Mutating a minibinder against an SmpA/OmlA domain lipoprotein

The target is the lipoprotein SmpA/OmlA domain-containing protein of Candidatus Methylophosphatis roskildensis.

Target sequence: MRTFTALFAVLATLLGGCTDRPDLQLRLKPGVSTGFDVREAMGTPSMEWKNADGSTTWEFTRMPAGKRNYMATVGADNILREFTQVVSEENFAKVTTGMGKDELRRLLGKPTNTMRLPLKPEDVWSWAYDDVFPREMFFDVTLNNDGKVISTGQRNEYRG

Starting binder sequence: SAEELIEAPKRYLRKLERRVEELERRLAAAGNRDEAIRDELDEVKRQFHVFRGYLQREIARHAQ

The predicted pose of the binder on its target:
């Protein structure tokens, strides 16, 4: 039986692929690279935001999901302005109570995992980071039923 | 209440621990080659760790 996953992989390859190109990524330079250069290096963005100043921000998620999320901002002139790996302690510190889901995603990118809590009308969004075997670190964000941040915390776990 | 904040969540965590142990036994009996059992085991472990982290934060928050 052919798996759905195998079909997706073959189709993505035939359509120019969604594989990242680390060699091309190293060559991305703000002020120089274009939106085409970004997409060639990074593949298909997982999210897109149109900003008030006419620029566009793209999210690129890497494997494993949520450990390396990149945001690329391209001006209306199609020139790269900023390219940043956003899963970082600097950005964790910017998460505040009352922040909504969209603002949270724009700040950190796609979470590694989400969980609807049993017994509580709340969700937890988690980003894996700083993975030094056998320890794995997570940044957890608890959201209330309105999708607003009510708490954050860091957690470590051991891979067994 | 203490039942809602501490005791019911603790009982749920113990339920997950027992489920992990059951799945580990089943995976070993399958020679560690059952992908469906491995996927469920990974998911239950993830749920345990996330929920325990949440509970620890809630307990600390209510202590303040």
């Amino acid at each position: 039986m052919r798996t759905f996953t195998a079909l997706f992989a073959v189709l993505a390859t035939l359509l120019g692929g969604c594989t990242d190109r680390p060699d091309l990524q190293l060559r991305l330079k703000p002020g120089v690279s274009t939106g085409f250069d970004v997409r060639e290096a990074m593949g298909t963005p997982s999210m897109e935001w149109k900003n008030a100043d006419g620029s566009t921000t793209w999210e690129f998620t890497r494997m494993p999901a949520g450990k390396r999320n990149y945001m690329a901002t391209v001006g209306a002139d199609n020139i790269l302005r900023e390219f940043t790996q956003v899963v970082s302690e600097e950005n964790f510190a910017k998460v505040t109570t009352g922040m909504g889901k969209d603002e949270l995603r724009r700040l950190l990118g796609k979470p590694t995992n989400t969980m609807r809590l049993p017994l509580k009308p709340e969700d937890v969004w988690s980003w894996a980071y700083d993975d030094v075997f056998p320890r794995e670190m997570f940044f957890d964000v608890t959201l209330n039923n309105d999708g607003k941040v009510i708490s954050t915390g860091q957690r470590n776990e051991y891979r067994g | 209440s203490a039942e809602e904040l501490i005791e019911a969540p603790k009982r749920y965590l113990r339920k997950l621990e027992r489920r992990v142990e059951e799945l580990e036994r089943r995976l070993a009996a399958a020679g560690n080659r059952d992908e469906a059992i491995r996927d469920e085991l990974d998911e239950v472990k993830r749920q345990f760790h996330v929920f325990r982290g949440y509970l620890q934060r809630e307990i600390a928050r209510h202590a303040q």

All structures and binding outcomes here are predictions from modeled complexes, not measurements.

The first candidate changes binder Asp34 to Ser, Arg38 to Gln and Arg46 to Met. Only Arg46, on helix 2, has steady contacts, resting against target Asn113 and hydrogen bonding to the Thr114 backbone. With these mutations, the complex is predicted to be about as stable as before. Met46 keeps the Asn113 contact but cannot make that hydrogen bond, and the starting design remains the running best.

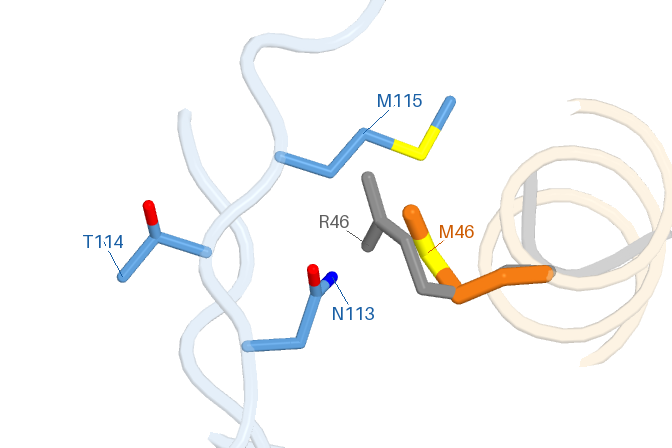
Binder Arg46 to Met near target Asn113, Thr114 and Met115, with the old side chain gray, the new one orange and target residues blue. The close-ups each come from a single predicted structure, whose polar contacts are dashed; only those that persist from model to model count as bonds in the text.

Next come binder Glu4 to Arg and Arg52 to Asn. Glu4, on helix 1, grazes target Lys120, while Arg52, on helix 2, forms a salt bridge with target Glu157. This variant is predicted to bind far less tightly than the running best. No reliable complex emerges. Losing the salt bridge is a plausible cause, though a positive charge near Lys120 could also hurt.

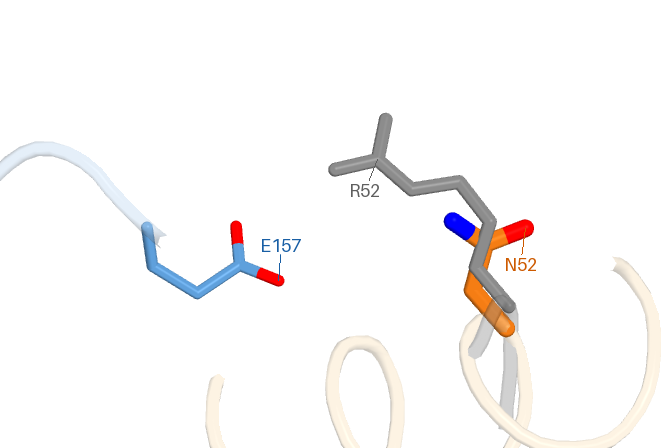
Binder Arg52 to Asn beside target Glu157, overlaid on the earlier pose.

Binder Tyr12 to Asn is paired with Arg57 to Ala. Tyr12 lies against target Pro118, and Arg57 forms a salt bridge with target Asp140. Together, the mutations greatly impair modeled binding. The binder's placement becomes uncertain, perhaps because it gives up both an aromatic surface and a charge pair.

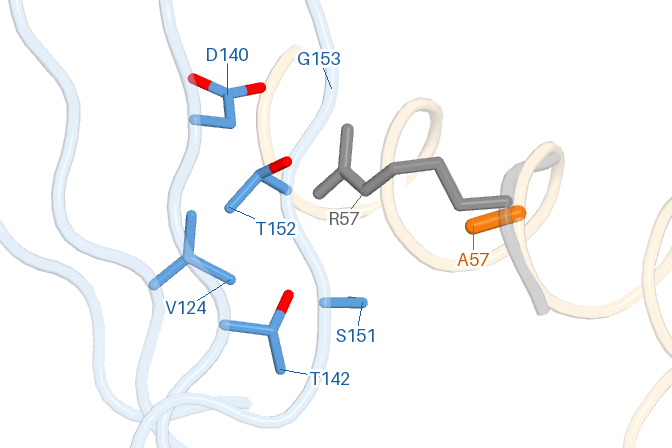
Binder Arg57 to Ala near target Asp140 and Thr142, overlaid on the earlier pose.

Binder Gly53, which brushes target Arg155 from helix 2, becomes Ala. The computed complex is about as stable as before. Ala53 lightly touches target Asp140 and Arg155, so a methyl group appears to fit without adding much. It is not kept.

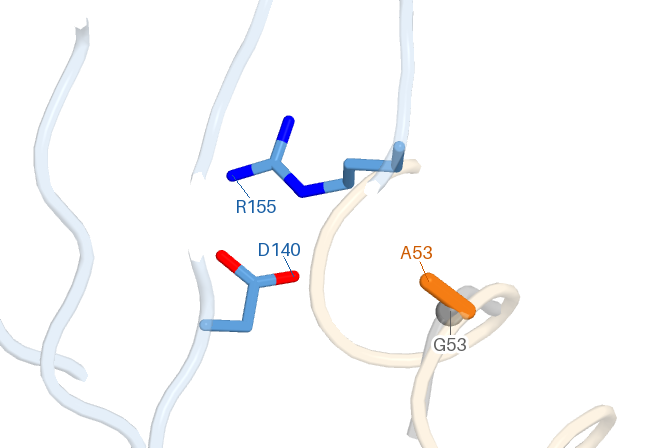
Binder Gly53 to Ala beside target Asp140 and Arg155.

The next candidate changes binder Glu35 to Pro and His49 to Asn, both on helix 2. Glu35 has no steady partner, while His49 rests against target Glu157 and hydrogen bonds to it. This variant is predicted to bind more tightly and becomes the running best. Asn49 still touches Glu157, without the hydrogen bond, and Pro35 stays off the target. The contacts do not explain the gain, although proline can suit the beginning of a helix.

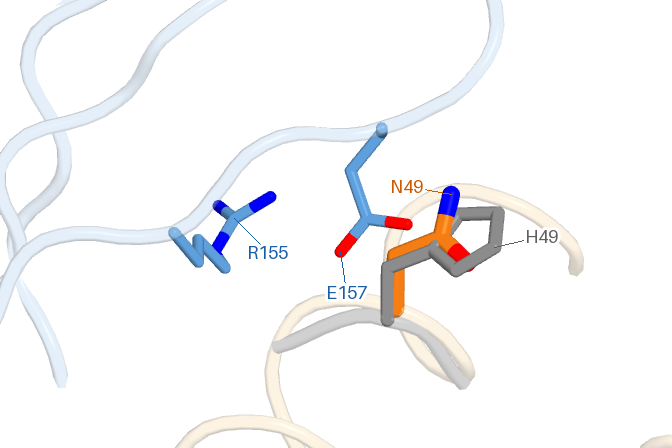
Binder His49 to Asn near target Arg155 and Glu157.

Binder Arg46 to Asp, Gln47 to Val and Val50 to Trp come together. Arg46 touches target Asn113, Gln47 touches Met115, and Val50 sits against Met115 and Val124, all on target strands. The mutations severely impair predicted binding. No dependable pose is found. Tryptophan may be too bulky for valine's place, but the other mutations could share the blame.

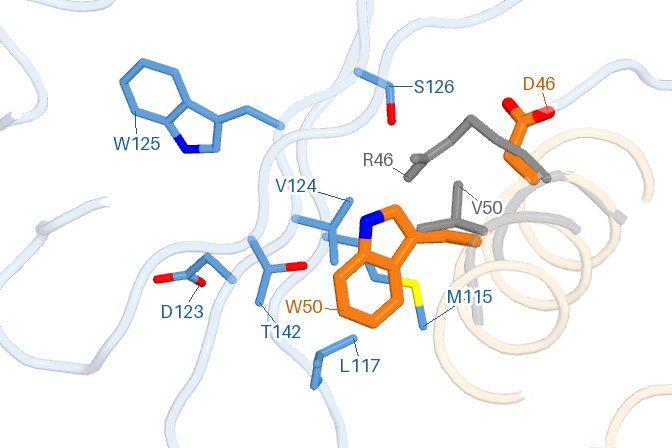
Binder Val50 to Trp and Arg46 to Asp near target Met115 and Val124, overlaid on the earlier pose.

Binder Tyr12, against target Pro118, now becomes His, and binder Glu58, grazing target Ser151, becomes Gln. The complex is expected to be far less stable. His12 still meets Pro118, Gln58 brushes target Lys120, and binder Arg57 gains contact with target Gly153. These contacts leave the drop unexplained, though a smaller, more polar ring or the lost negative charge could matter.

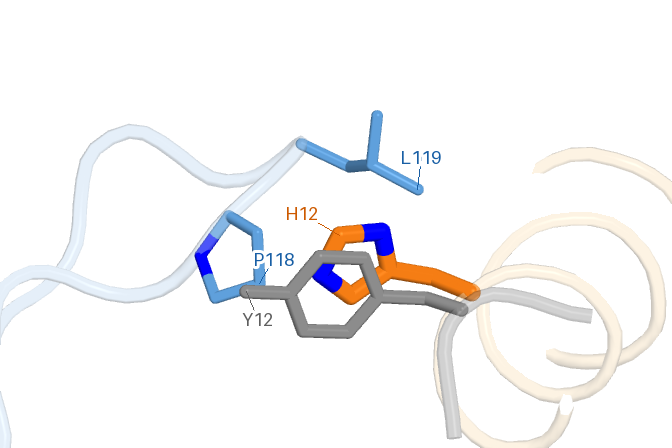
Binder Tyr12 to His beside target Pro118 and Leu119.

Binder Arg46 to Met is then tried alone. In the running best, Arg46 rests against target Asn113 without the earlier hydrogen bond. This variant is predicted to bind more tightly and is carried forward. Met46 keeps that contact, while binder Phe51 gains target Met115 and binder Arg57 gains target Gly153. A flexible, uncharged side chain may let helix 2 settle closer. The same mutation brought no gain in the first candidate, so its benefit seems to depend on the surrounding sequence.

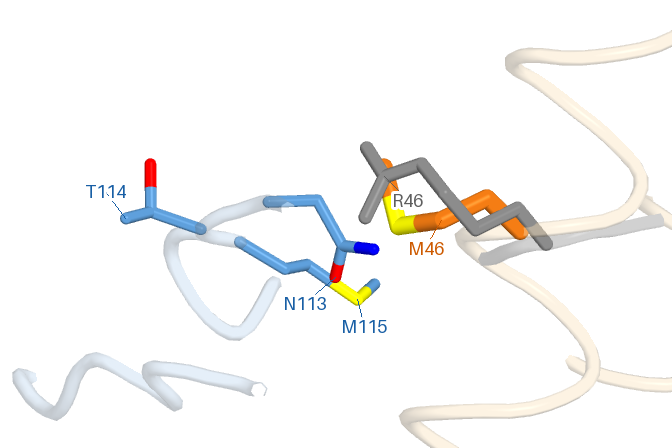
Binder Arg46 to Met near target Asn113, Thr114 and Met115.

Binder Asn32 to Gly, in the loop, accompanies Asp39 to Ala, on helix 2. Neither original residue touches the target steadily. The pair has little effect on computed binding. The replacements make no lasting contacts either, which probably explains the result, and they are not kept.

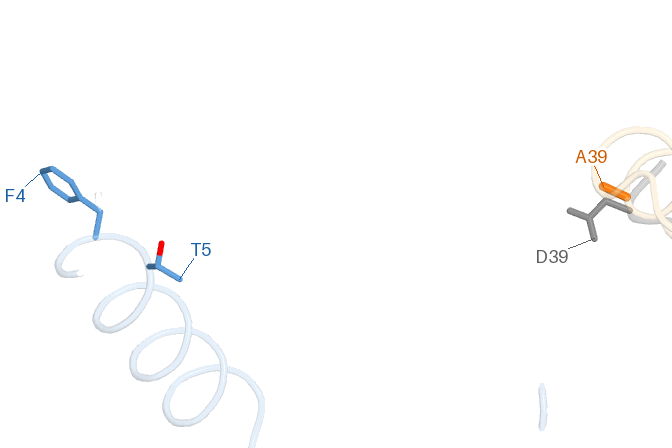
Binder Asp39 to Ala, shown with target Phe4 and Thr5.

Another candidate changes binder Pro9 to Val, Pro35 to Phe and Val50 to Tyr. Pro9 touches target Leu119, Pro35 has no partner, and Val50 sits on target Met115 and Val124. The predicted complex is far less stable. Its geometry is uncertain. A large aromatic at position 50 again accompanies a steep drop, suggesting crowding, though neither candidate isolates it.

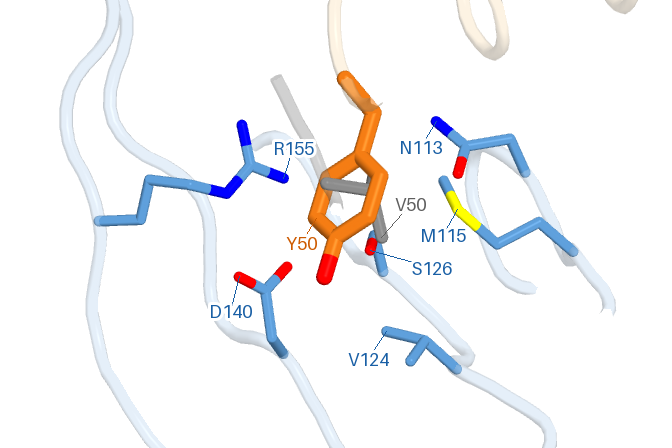
Binder Val50 to Tyr near target Met115 and Val124.

Binder Met46, against target Asn113, becomes Phe, while binder Arg52, paired with target Glu157, becomes Met. This variant is predicted to bind far less tightly. Phe46 reaches target Phe138 as well as Asn113, and binder Tyr54 gains contact with target Lys120 and Glu122. However, Met52 has no steady partner, and binder Phe51 loses target Met115 and Leu117. The added packing apparently cannot offset the missing salt bridge and loosened hydrophobic center.

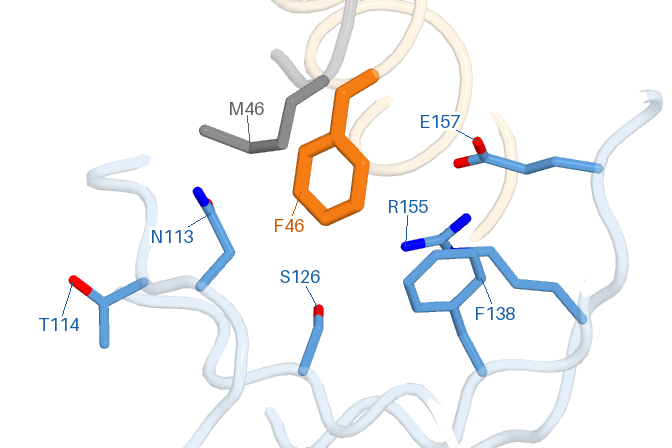
Binder Met46 to Phe near target Asn113 and Phe138.

Binder Gln47, which lies against target Met115, becomes Lys. The mutation leaves modeled binding about the same. Lys47 keeps the contact, and binder Tyr12 also reaches Met115. Both glutamine and lysine have a carbon stretch that can rest on methionine, which may make them interchangeable here. Gln47 stays.

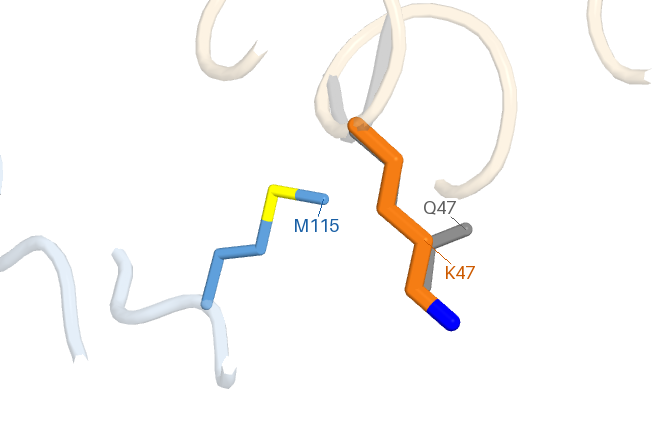
Binder Gln47 to Lys beside target Met115.

On helix 1, binder Ala2 to Gln, Pro9 to Glu and Glu17 to Gln are combined. Only Pro9 has a steady contact, with target Leu119. The complex is predicted to be more stable, making this the running best. Glu9 still touches Leu119, now joined by binder Leu5. Target Lys120 gains a hydrogen bond from binder Tyr54 and a salt bridge with binder Glu58. Removing a proline may regularize helix 1 and seat the binder against this target loop, but no mutation can be credited alone.

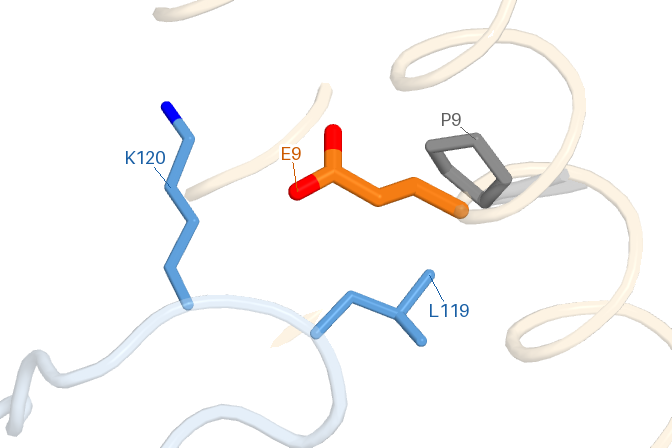
Binder Pro9 to Glu near target Leu119 and Lys120.

Next are binder Asn49 to Arg, Arg52 to Glu and Glu58 to Lys. Asn49 touches target Glu157, Arg52 forms a salt bridge with it, and Glu58 pairs with target Lys120. This variant is expected to bind far less tightly. Arg49 touches Glu157 without replacing the salt bridge, and Glu52 has no steady partner. Lys58 puts a positive charge beside Lys120, which loses its hydrogen bond to binder Tyr54. Reversing the matched charges is the likely cause.

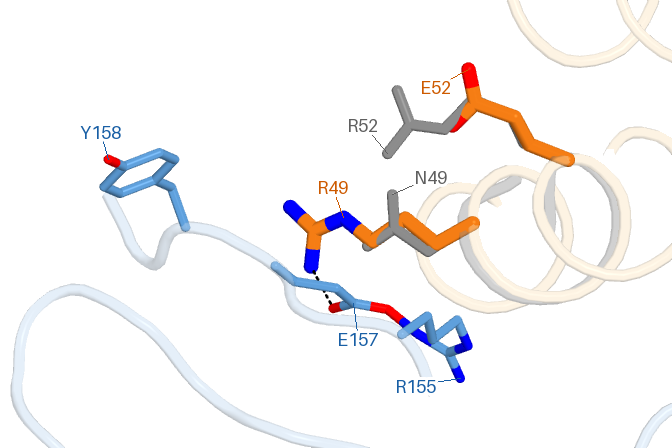
Binder Asn49 to Arg and Arg52 to Glu near target Arg155, Glu157 and Tyr158.

Binder Leu5 to Lys, Tyr12 to Phe and Arg57 to Gln follow. Leu5 rests on target Leu119 and Lys120, Tyr12 on Pro118, and Arg57 pairs with target Asp140 while touching Gly153. The mutations sharply impair predicted binding. Lys5 loses its contacts, while Phe12 touches Pro118 and Leu119, and binder Tyr54 gains target Val124. Gln57 hydrogen bonds to target Thr142 and Ser151 and lies against Thr152 and Gly153. These additions seemingly cannot replace the salt bridge and the leucine's packing.

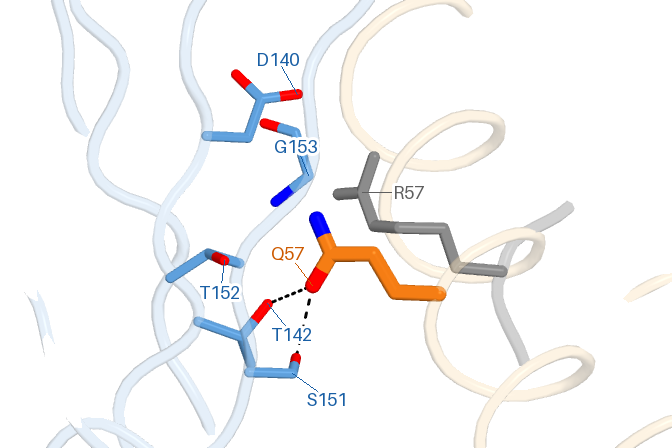
Binder Arg57 to Gln near target Asp140, Thr142, Ser151, Thr152 and Gly153.

Binder Arg57, with its salt bridge to target Asp140 and contact with Gly153, becomes Thr. The computed complex is less stable. Thr57 has no steady contact, probably because it lacks both the reach and the charge. This isolated mutation supports a role for Arg57 in the earlier losses.

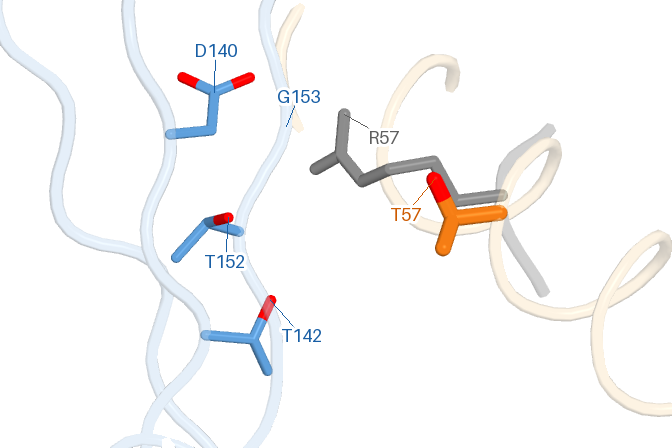
Binder Arg57 to Thr near target Asp140, Thr142, Thr152 and Gly153.

The best design overall carries Ala2 to Gln, Pro9 to Glu, Glu17 to Gln, Glu35 to Pro, Arg46 to Met and His49 to Asn. It is predicted to bind far better than the start, with a confidently modeled interface.

Final binder sequence: SQEELIEAEKRYLRKLQRRVEELERRLAAAGNRDPAIRDELDEVKMQFNVFRGYLQREIARHAQ

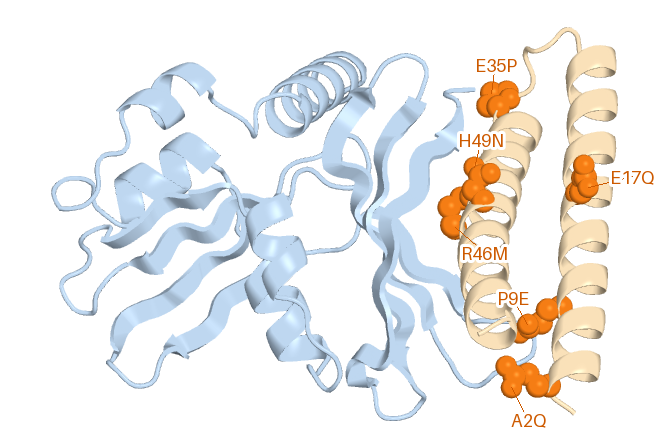
The final complex, with the target pale blue, the binder pale orange and side chains that differ from the start as orange spheres.

For this target, the predictions favor a hydrophobic center ringed by matched charges. Binder Val50 offers a compact side chain to target Met115 and Val124, and Phe51 covers Met115, Leu117 and Pro118. Binder Tyr54 lies on target Leu117 and Thr142 while hydrogen bonding to Lys120 and Glu122. From helix 1, Leu5, Glu9 and Tyr12 meet the target loop from Pro118 to Lys120. Flexible Met suits binder position 46 beside target Asn113, Gln or Lys suits 47, and Asn is accommodated at 49.

Around this center, the models favor binder Arg57 facing target Asp140, Arg52 facing Glu157, and Glu58 facing Lys120. They argue against removing or reversing those charges, placing a large aromatic at binder position 50, or replacing Leu5 or Tyr12. Of these warnings, only the one about Arg57 rests on an isolated mutation; the others are inferred from combinations.